# Side-chain recognition between a minibinder and TsaE

The starting design was a 64-residue minibinder directed at TsaE, a tRNA threonylcarbamoyladenosine biosynthesis protein from Pseudomonadota.

Target sequence: MTHAPGPMHASIELHGTLGAGKTSLVRHLLRALGVTGRIKSPSYAVLESYQLPAGEVSHFDFYRFNDPREWEDAGFREIFTAPGLKLSEWPEKAAGMLPTPTLAIHLEAQDDQSRRVRVEACTPEGQVLLDGLKGLST

Starting binder: MSLPEWESRFEDGAVEFFLPGADPNEPTEDLSPEERRRRLAERALRLAAAFMRRLAAALLRRPQ

Computed backbone of the complex, before any changes:
Amino acid sequence: MTHAPGPMHASIELHGTLGAGKTSLVRHLLRALGVTGRIKSPSYAVLESYQLPAGEVSHFDFYRFNDPREWEDAGFREIFTAPGLKLSEWPEKAAGMLPTPTLAIHLEAQDDQSRRVRVEACTPEGQVLLDGLKGLST
Amino acid sequence: MSLPEWESRFEDGAVEFFLPGADPNEPTEDLSPEERRRRLAERALRLAAAFMRRLAAALLRRPQ
């Protein structure tokens, strides 16, 4: 089989309060990227990984992250510099260690049960992705 | 299909939109509270999934 375009290389942060819908968005994205089977929450393990034809997807949930030594000892820094897609919930818990993300997604629950979603491009590569979300033209 | 519920507010480096809550054109007086919540959740879920499919497509088309 002809190899698909090169592996994904992007980092997406998901910001929002507990219950805002971050994990639901991550699950939808993983399914859309081709993850089948059980999608496990990384809440206790910090990290769950998925190997896909387009590359590795690493789903982080930093909610319980509080040991800077784990950043080094578990190899998280290397994951963020390697090819692949990184999805980080609660990125503020690892503030100061995470590189600049490609995109930052902010979810805010509204009083009428809607969600305000703001997607911010943090790098030139993120702007290209964001432009692809805006329009129908190539 | 286009996503008309996407907020048209585009700024350099950002897009903002709402996943729907109450539909002002829907006759909510005819629905029970549970039915209304169910319809809102189903609509929001479909739009969230559509947004994620667009993002996935964009991610898969970018060579590194």

Every structure here was computed, and every verdict on binding came from a prediction about the interface, not from a measurement.

The binder sat on TsaE mainly through a strand and a helix. Its second strand paired with a target strand, the backbones of binder Val15, Phe17 and Leu19 hydrogen bonding to those of target Val119, Val117 and Arg115. Alongside, binder Glu11 and Glu16 formed salt bridges with target Arg118 and Arg116. The binder helix laid Phe51, Met52, Leu55, Ala56, Leu59 and Leu60 on a largely nonpolar target surface that included Leu25, Leu29, Leu33 and Leu133.

Each candidate was made from, and compared with, the best design so far, called the incumbent.

## 1. Leu59Tyr

Leu59Tyr was expected to make no real difference to binding. Near the end of the binder helix, leucine had packed against target Leu29, Leu85 and Leu129. Tyrosine kept Leu85 but exchanged the others for target Met8 and Ala10, apparently an even trade of nonpolar surface. The starting design remained the incumbent.

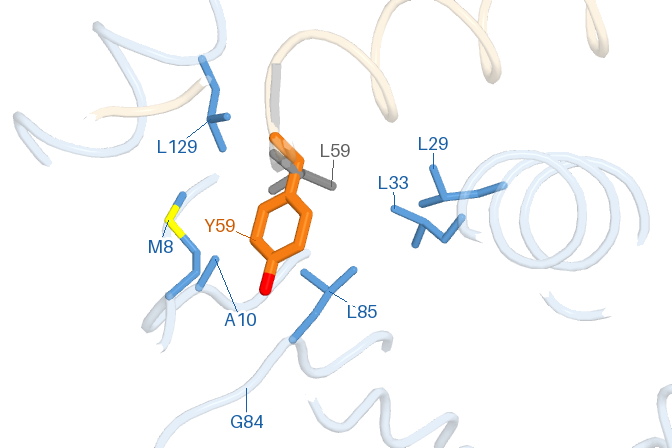
Leu59Tyr near target Met8, Ala10, Leu29, Leu85 and Leu129, with the old side chain gray, the new one orange and target residues blue. Dashes in these pictures mark polar contacts in a single prediction; the text counts only contacts that most of the models share.

## 2. Arg62Asp

The charge reversal Arg62Asp was expected neither to help nor to hurt. In the binder's tail, arginine had only grazed target Gly6 and Pro7, and aspartate found no lasting partner, so there was probably little to lose.

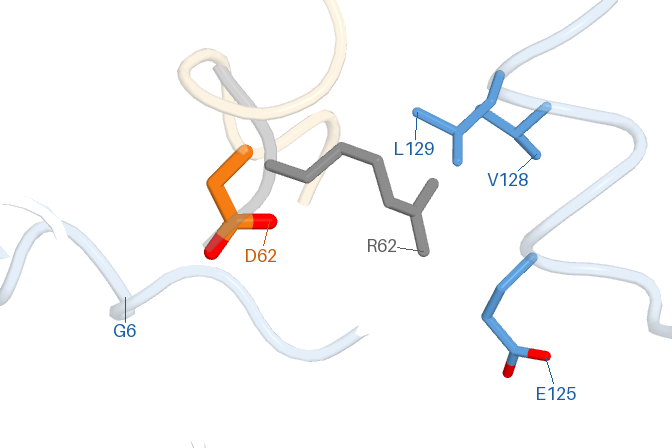
Arg62Asp with target Gly6, Glu125, Val128 and Leu129.

## 3. Gln64Ser

Predicted binding stayed level with Gln64Ser. The binder's last residue made no persistent contact with TsaE as either glutamine or the shorter serine.

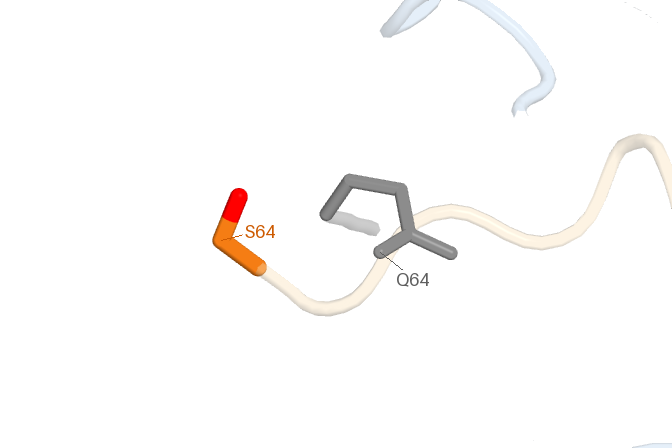
Gln64Ser, with the old binder laid onto the new pose and no target residue near enough to draw.

## 4. Ala48His

Ala48His was expected to be neutral. Alanine in the binder helix had scarcely reached target Leu25 and His28, whereas histidine rested against both. Elsewhere, binder Phe51 gained target Val117 and binder Phe17 shifted from Val117 to Val119, while binder Gly13 and Phe18 lost target Gln127 and Gln110, respectively. Gains and losses may have cancelled, and the change was not kept.

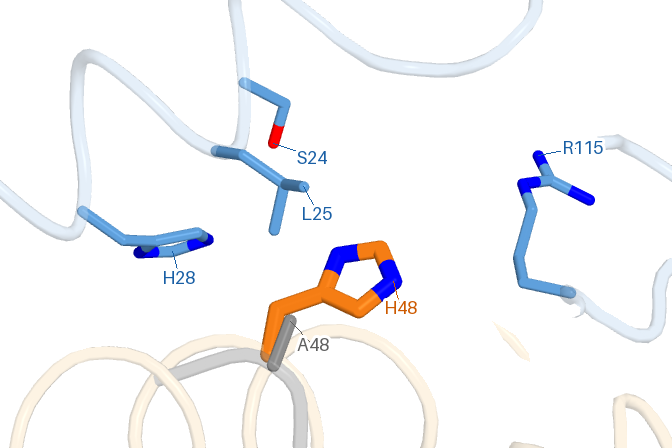
Ala48His beside target Ser24, Leu25, His28 and Arg115.

## 5. Ala56Arg

Ala56Arg was expected to hurt binding. The alanine methyl group had fitted against target Ala32 and Leu33, where the binder helix met a target helix. The arginine variant could not be placed reliably, so its contacts were unknown. A long, charged side chain probably did not suit so close and nonpolar a junction.

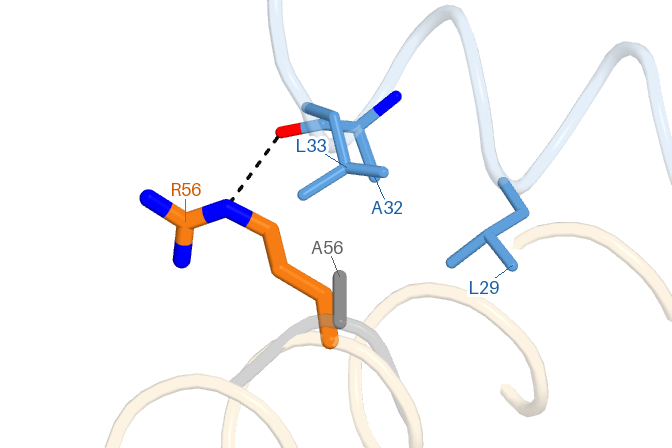
Ala56Arg with target Leu29, Ala32 and Leu33.

## 6. Gln64Val

No appreciable effect was expected from Gln64Val. Valine made the binder's terminus more hydrophobic but, like glutamine and serine, never settled on the target.

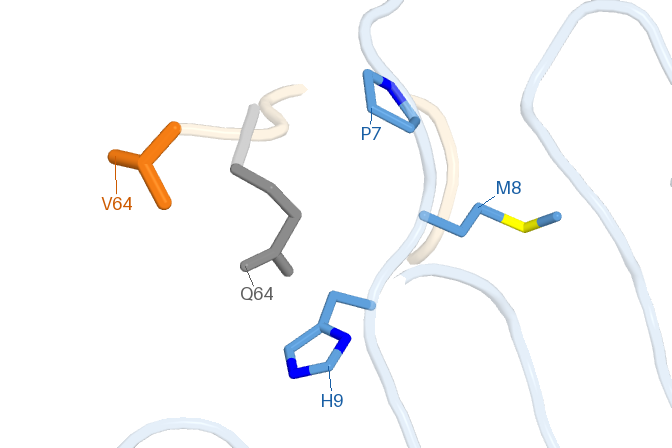
Gln64Val near target Pro7, Met8 and His9.

## 7. Ala56Lys

The change Ala56Lys was expected to hurt, and alanine stayed. No trustworthy model showed what became of the packing against target Ala32 and Leu33. The result echoed that for arginine, although with both replacements long and positive, the costs of size and charge could not be separated.

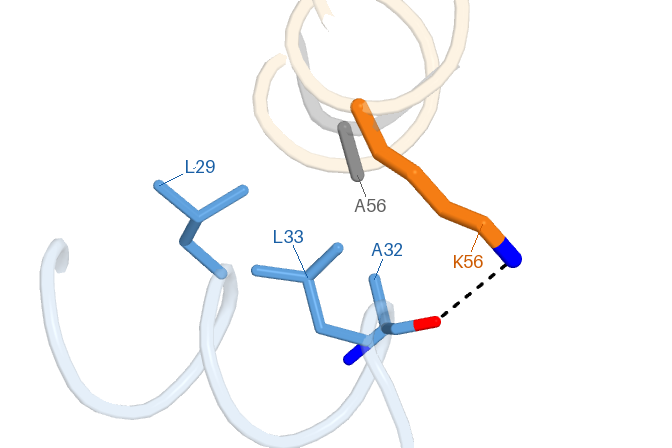
Ala56Lys beside target Leu29, Ala32 and Leu33.

## 8. Ala58Phe/Leu60Ser

Taken together, Ala58Phe/Leu60Ser was expected to hurt. On the incumbent's helix, Ala58 had brushed target Leu129, and Leu60 had lain against target Met8 and Leu33. The candidate's placement was uncertain. Serine may have given up useful hydrophobic packing, or phenylalanine may have crowded the interface, but neither change was tried alone.

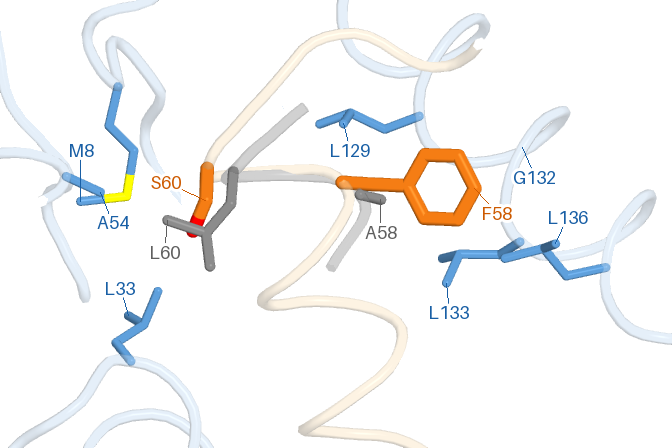
Ala58Phe/Leu60Ser among target Met8, Leu33, Leu129, Leu133 and Leu136.

## 9. Leu40Phe

Leu40Phe was expected to leave binding much as it was. Early in the binder helix, leucine had made only glancing contact with Gln113 in a target loop. The aromatic ring packed against that glutamine, but the fuller contact brought no predicted advantage.

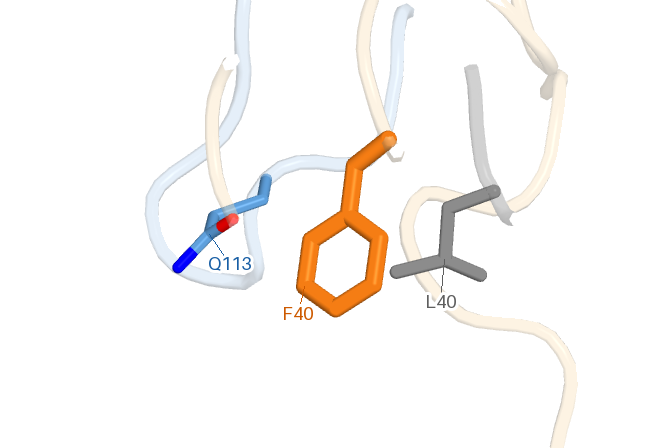
Leu40Phe next to target Gln113.

## 10. Glu16Asn

Neither gain nor loss was expected of Glu16Asn. On the binder's pairing strand, the salt bridge to target Arg116 became a hydrogen bond, and asparagine also leaned on target Arg118. A neutral polar group thus seemed an adequate substitute for the charge.

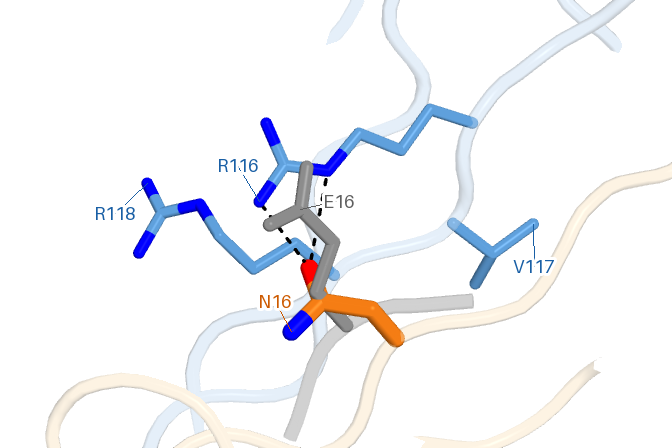
Glu16Asn with target Arg116, Val117 and Arg118.

## 11. Ala49Ser

With Ala49Ser, binding was expected to hold steady. Alanine on the binder helix had packed against target His28, which serine touched only lightly. That small contact appeared to matter little.

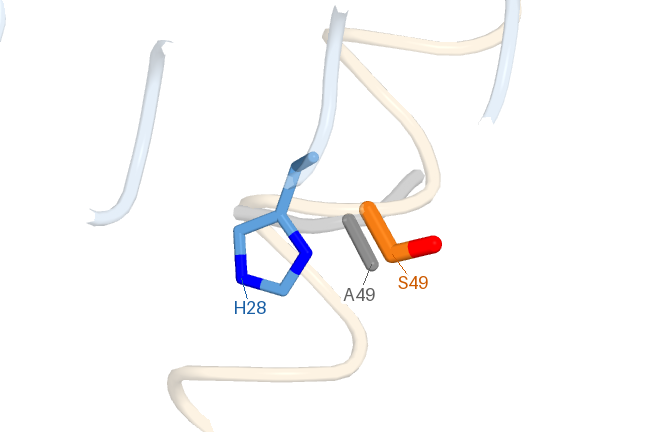
Ala49Ser beside target His28.

## 12. Asp12His/Arg53Asn

The pair Asp12His/Arg53Asn was expected to have little effect. Binder loop residue 12 lost a faint contact with target Gln127, and neighbouring Gly13 lost its backbone hydrogen bond to the same glutamine. Binder helix residue 53 skimmed target Ala32 before and after. Both sites seemed peripheral.

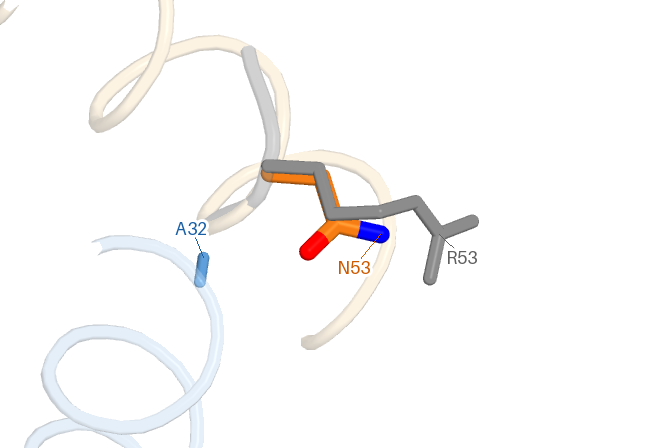
The Arg53Asn change near target Ala32.

## 13. Ala49Glu

Ala49Glu was expected to bind about as well as the incumbent, which was still the starting design. Glutamate kept alanine's packing against target His28, and binder Trp6 gained contact with target Leu136. Together with the serine result, this suggested a position tolerant of both polarity and length.

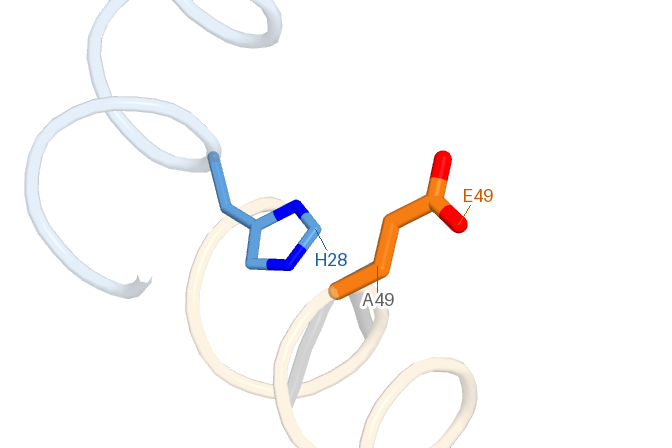
Ala49Glu next to target His28.

## 14. Phe18Met

Phe18Met was expected neither to help nor to hurt. From the binder's pairing strand, methionine covered target Gln110 and Arg116 as phenylalanine had, and added Arg115. A flexible nonpolar chain apparently served as well as a ring against these long polar side chains.

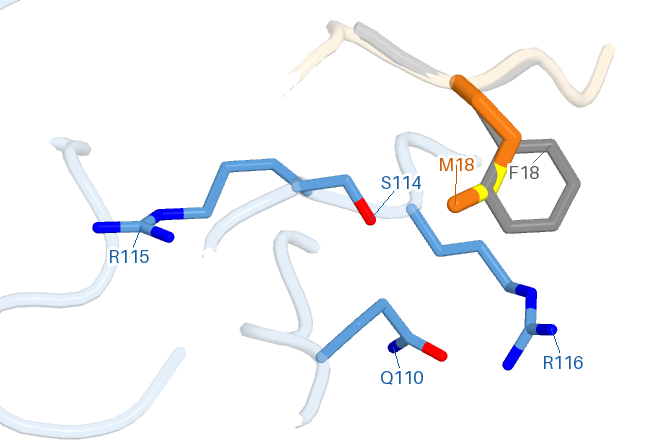
Phe18Met with target Gln110, Ser114, Arg115 and Arg116.

## 15. Leu40Ala

Leu40Ala was expected to help, and this candidate became the incumbent. Although smaller, alanine packed against target Gln113 where leucine had only grazed it. Binder Ala41 joined that contact, while binder Phe18 lost target Gln110. Since phenylalanine at position 40 had also reached Gln113 without benefit, the contact alone was an unlikely cause. More plausibly, a short side chain let the helix itself settle nearer the target loop.

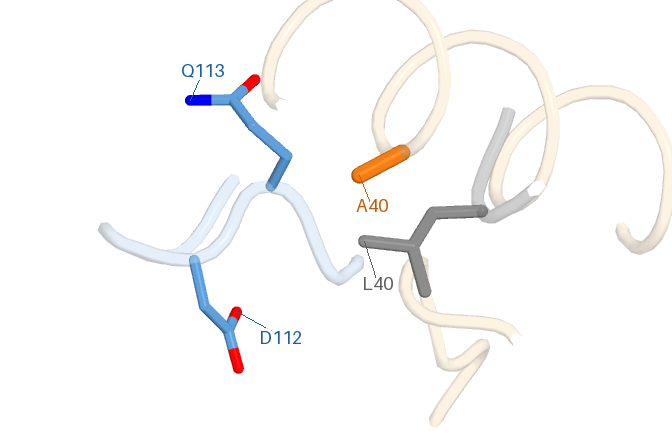
Leu40Ala beside target Asp112 and Gln113.

## 16. Ala14Met/Leu19Gln

Ala14Met/Leu19Gln was expected to hurt and was not carried forward. At one end of the binder's pairing strand, residue 14 moved its contact from target Glu120 to Arg118. At the other, Gln19 preserved the backbone hydrogen bond to target Arg115 but lost leucine's packing against Arg115 and Val117. Binder Ala41 also parted from target Gln113. Lost nonpolar cover at position 19 was a plausible cause, though the methionine could have contributed.

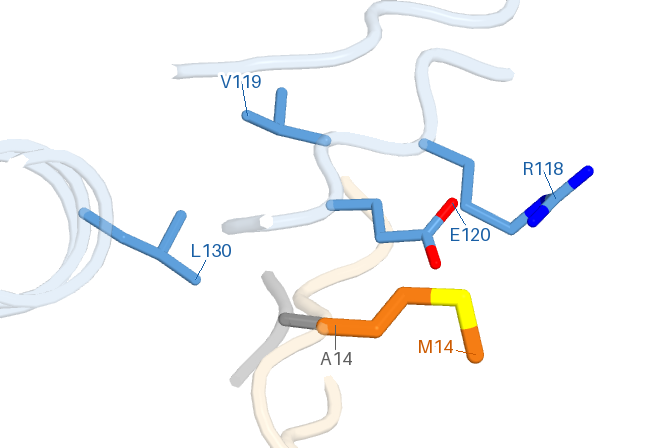
The Ala14Met change with target Arg118, Val119, Glu120 and Leu130.

## 17. Leu45Asp

Leu45Asp was expected to help, and it joined Leu40Ala in the incumbent. In the preceding incumbent, this helix leucine had rested on target Gly21. Aspartate instead hydrogen bonded to target His28. The binder's own Gly21 gained a backbone hydrogen bond to target Ser114, and binder Phe17 shifted its packing from target Val117 to Val119 as binder Phe51 reached Val117. A carboxylate can accept a hydrogen bond from histidine, so it probably suited this polar spot better than leucine, although the accompanying adjustments may also have mattered.

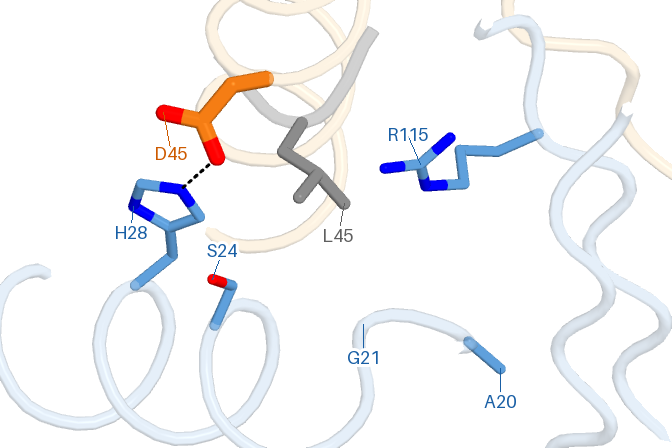
Leu45Asp among target Gly21, Ser24, His28 and Arg115.

## 18. Glu11Asp/Arg61Leu

No net change was expected from Glu11Asp/Arg61Leu, so the incumbent stood. On the binder's first strand, the shorter acid reduced the salt bridge with target Arg118 to a marginal contact, and binder Gly21 lost its hydrogen bond to target Ser114. Residue 61, ending the binder helix, had no stable partner in either form. The contacts did not explain why these losses carried no evident cost.

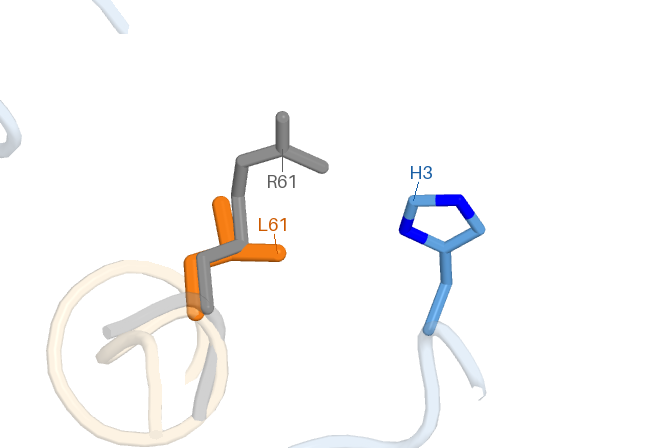
The Arg61Leu change near target His3.

## 19. Ala48Leu/Phe51Leu

The combination Ala48Leu/Phe51Leu was expected to help, and both changes were kept. On the binder helix, Leu48 packed against target Ser24, Leu25 and His28, a patch that alanine had hardly reached. A turn away, Leu51 retained target Val117 but gave up phenylalanine's contacts with Val119 and Leu133. Binder Arg53 settled on target Ala32 and binder Arg54 hydrogen bonded to the backbone of target Leu133, while binder Glu16 lost its salt bridge to target Arg116.

Moving bulk from position 51 to 48 may have seated the helix more evenly. Neither change could be credited alone, and the neutral result for histidine at 48 suggested that merely filling that space was not enough.

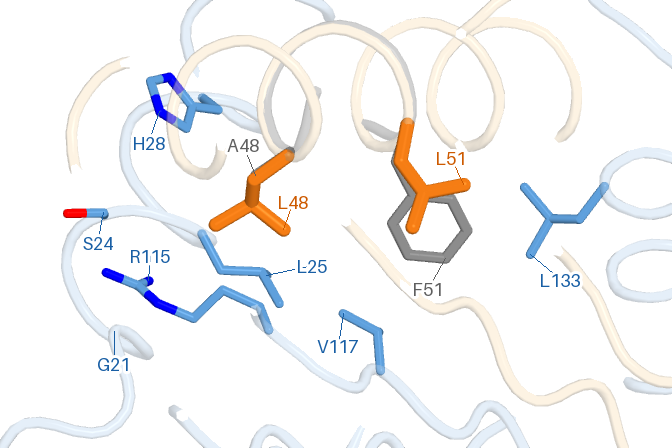
Ala48Leu/Phe51Leu with target Ser24, Leu25, His28, Val117 and Leu133.

## The resulting design

The best design was candidate 19, which carried Leu40Ala/Leu45Asp/Ala48Leu/Phe51Leu and was predicted to bind far better than the start.

Final binder: MSLPEWESRFEDGAVEFFLPGADPNEPTEDLSPEERRRRAAERADRLLAALMRRLAAALLRRPQ

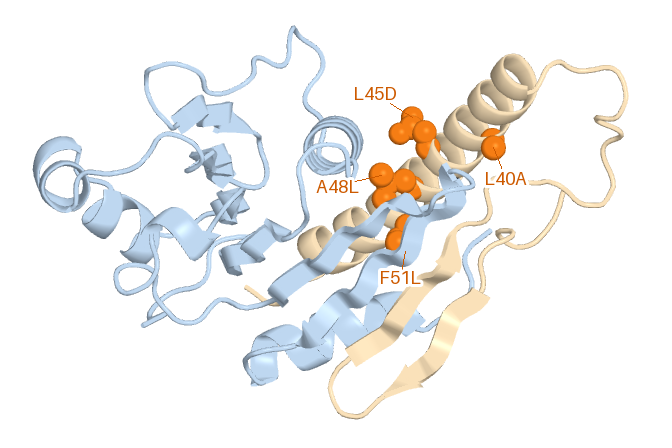
The whole final complex, with the target pale blue, the binder pale orange and the side chains that differ from the start as orange spheres.

## What TsaE asked of a binder

The predictions favored a strand paired with target Arg115, Val117 and Val119, carrying nonpolar side chains at binder positions 15, 17 and 19. Beside it lay a hydrophobic helix face, with binder Met52, Leu55, Ala56, Leu59 and Leu60 covering the surface around target Leu29 and Leu33.

Along that helix, they favored a small residue at position 40 facing target Gln113, a hydrogen bond acceptor such as aspartate at 45 facing target His28, and leucines together at 48 and 51. Binder positions 16, 18, 49, 59, 62 and 64 tolerated the changes tried, without predicted gain.

The predictions argued against long, positive side chains at binder position 56, where alanine fitted against target Ala32 and Leu33. They also cautioned against polar replacements for binder Leu19 and Leu60, though less firmly, because each was tried only alongside a change that added bulk, at position 14 or 58.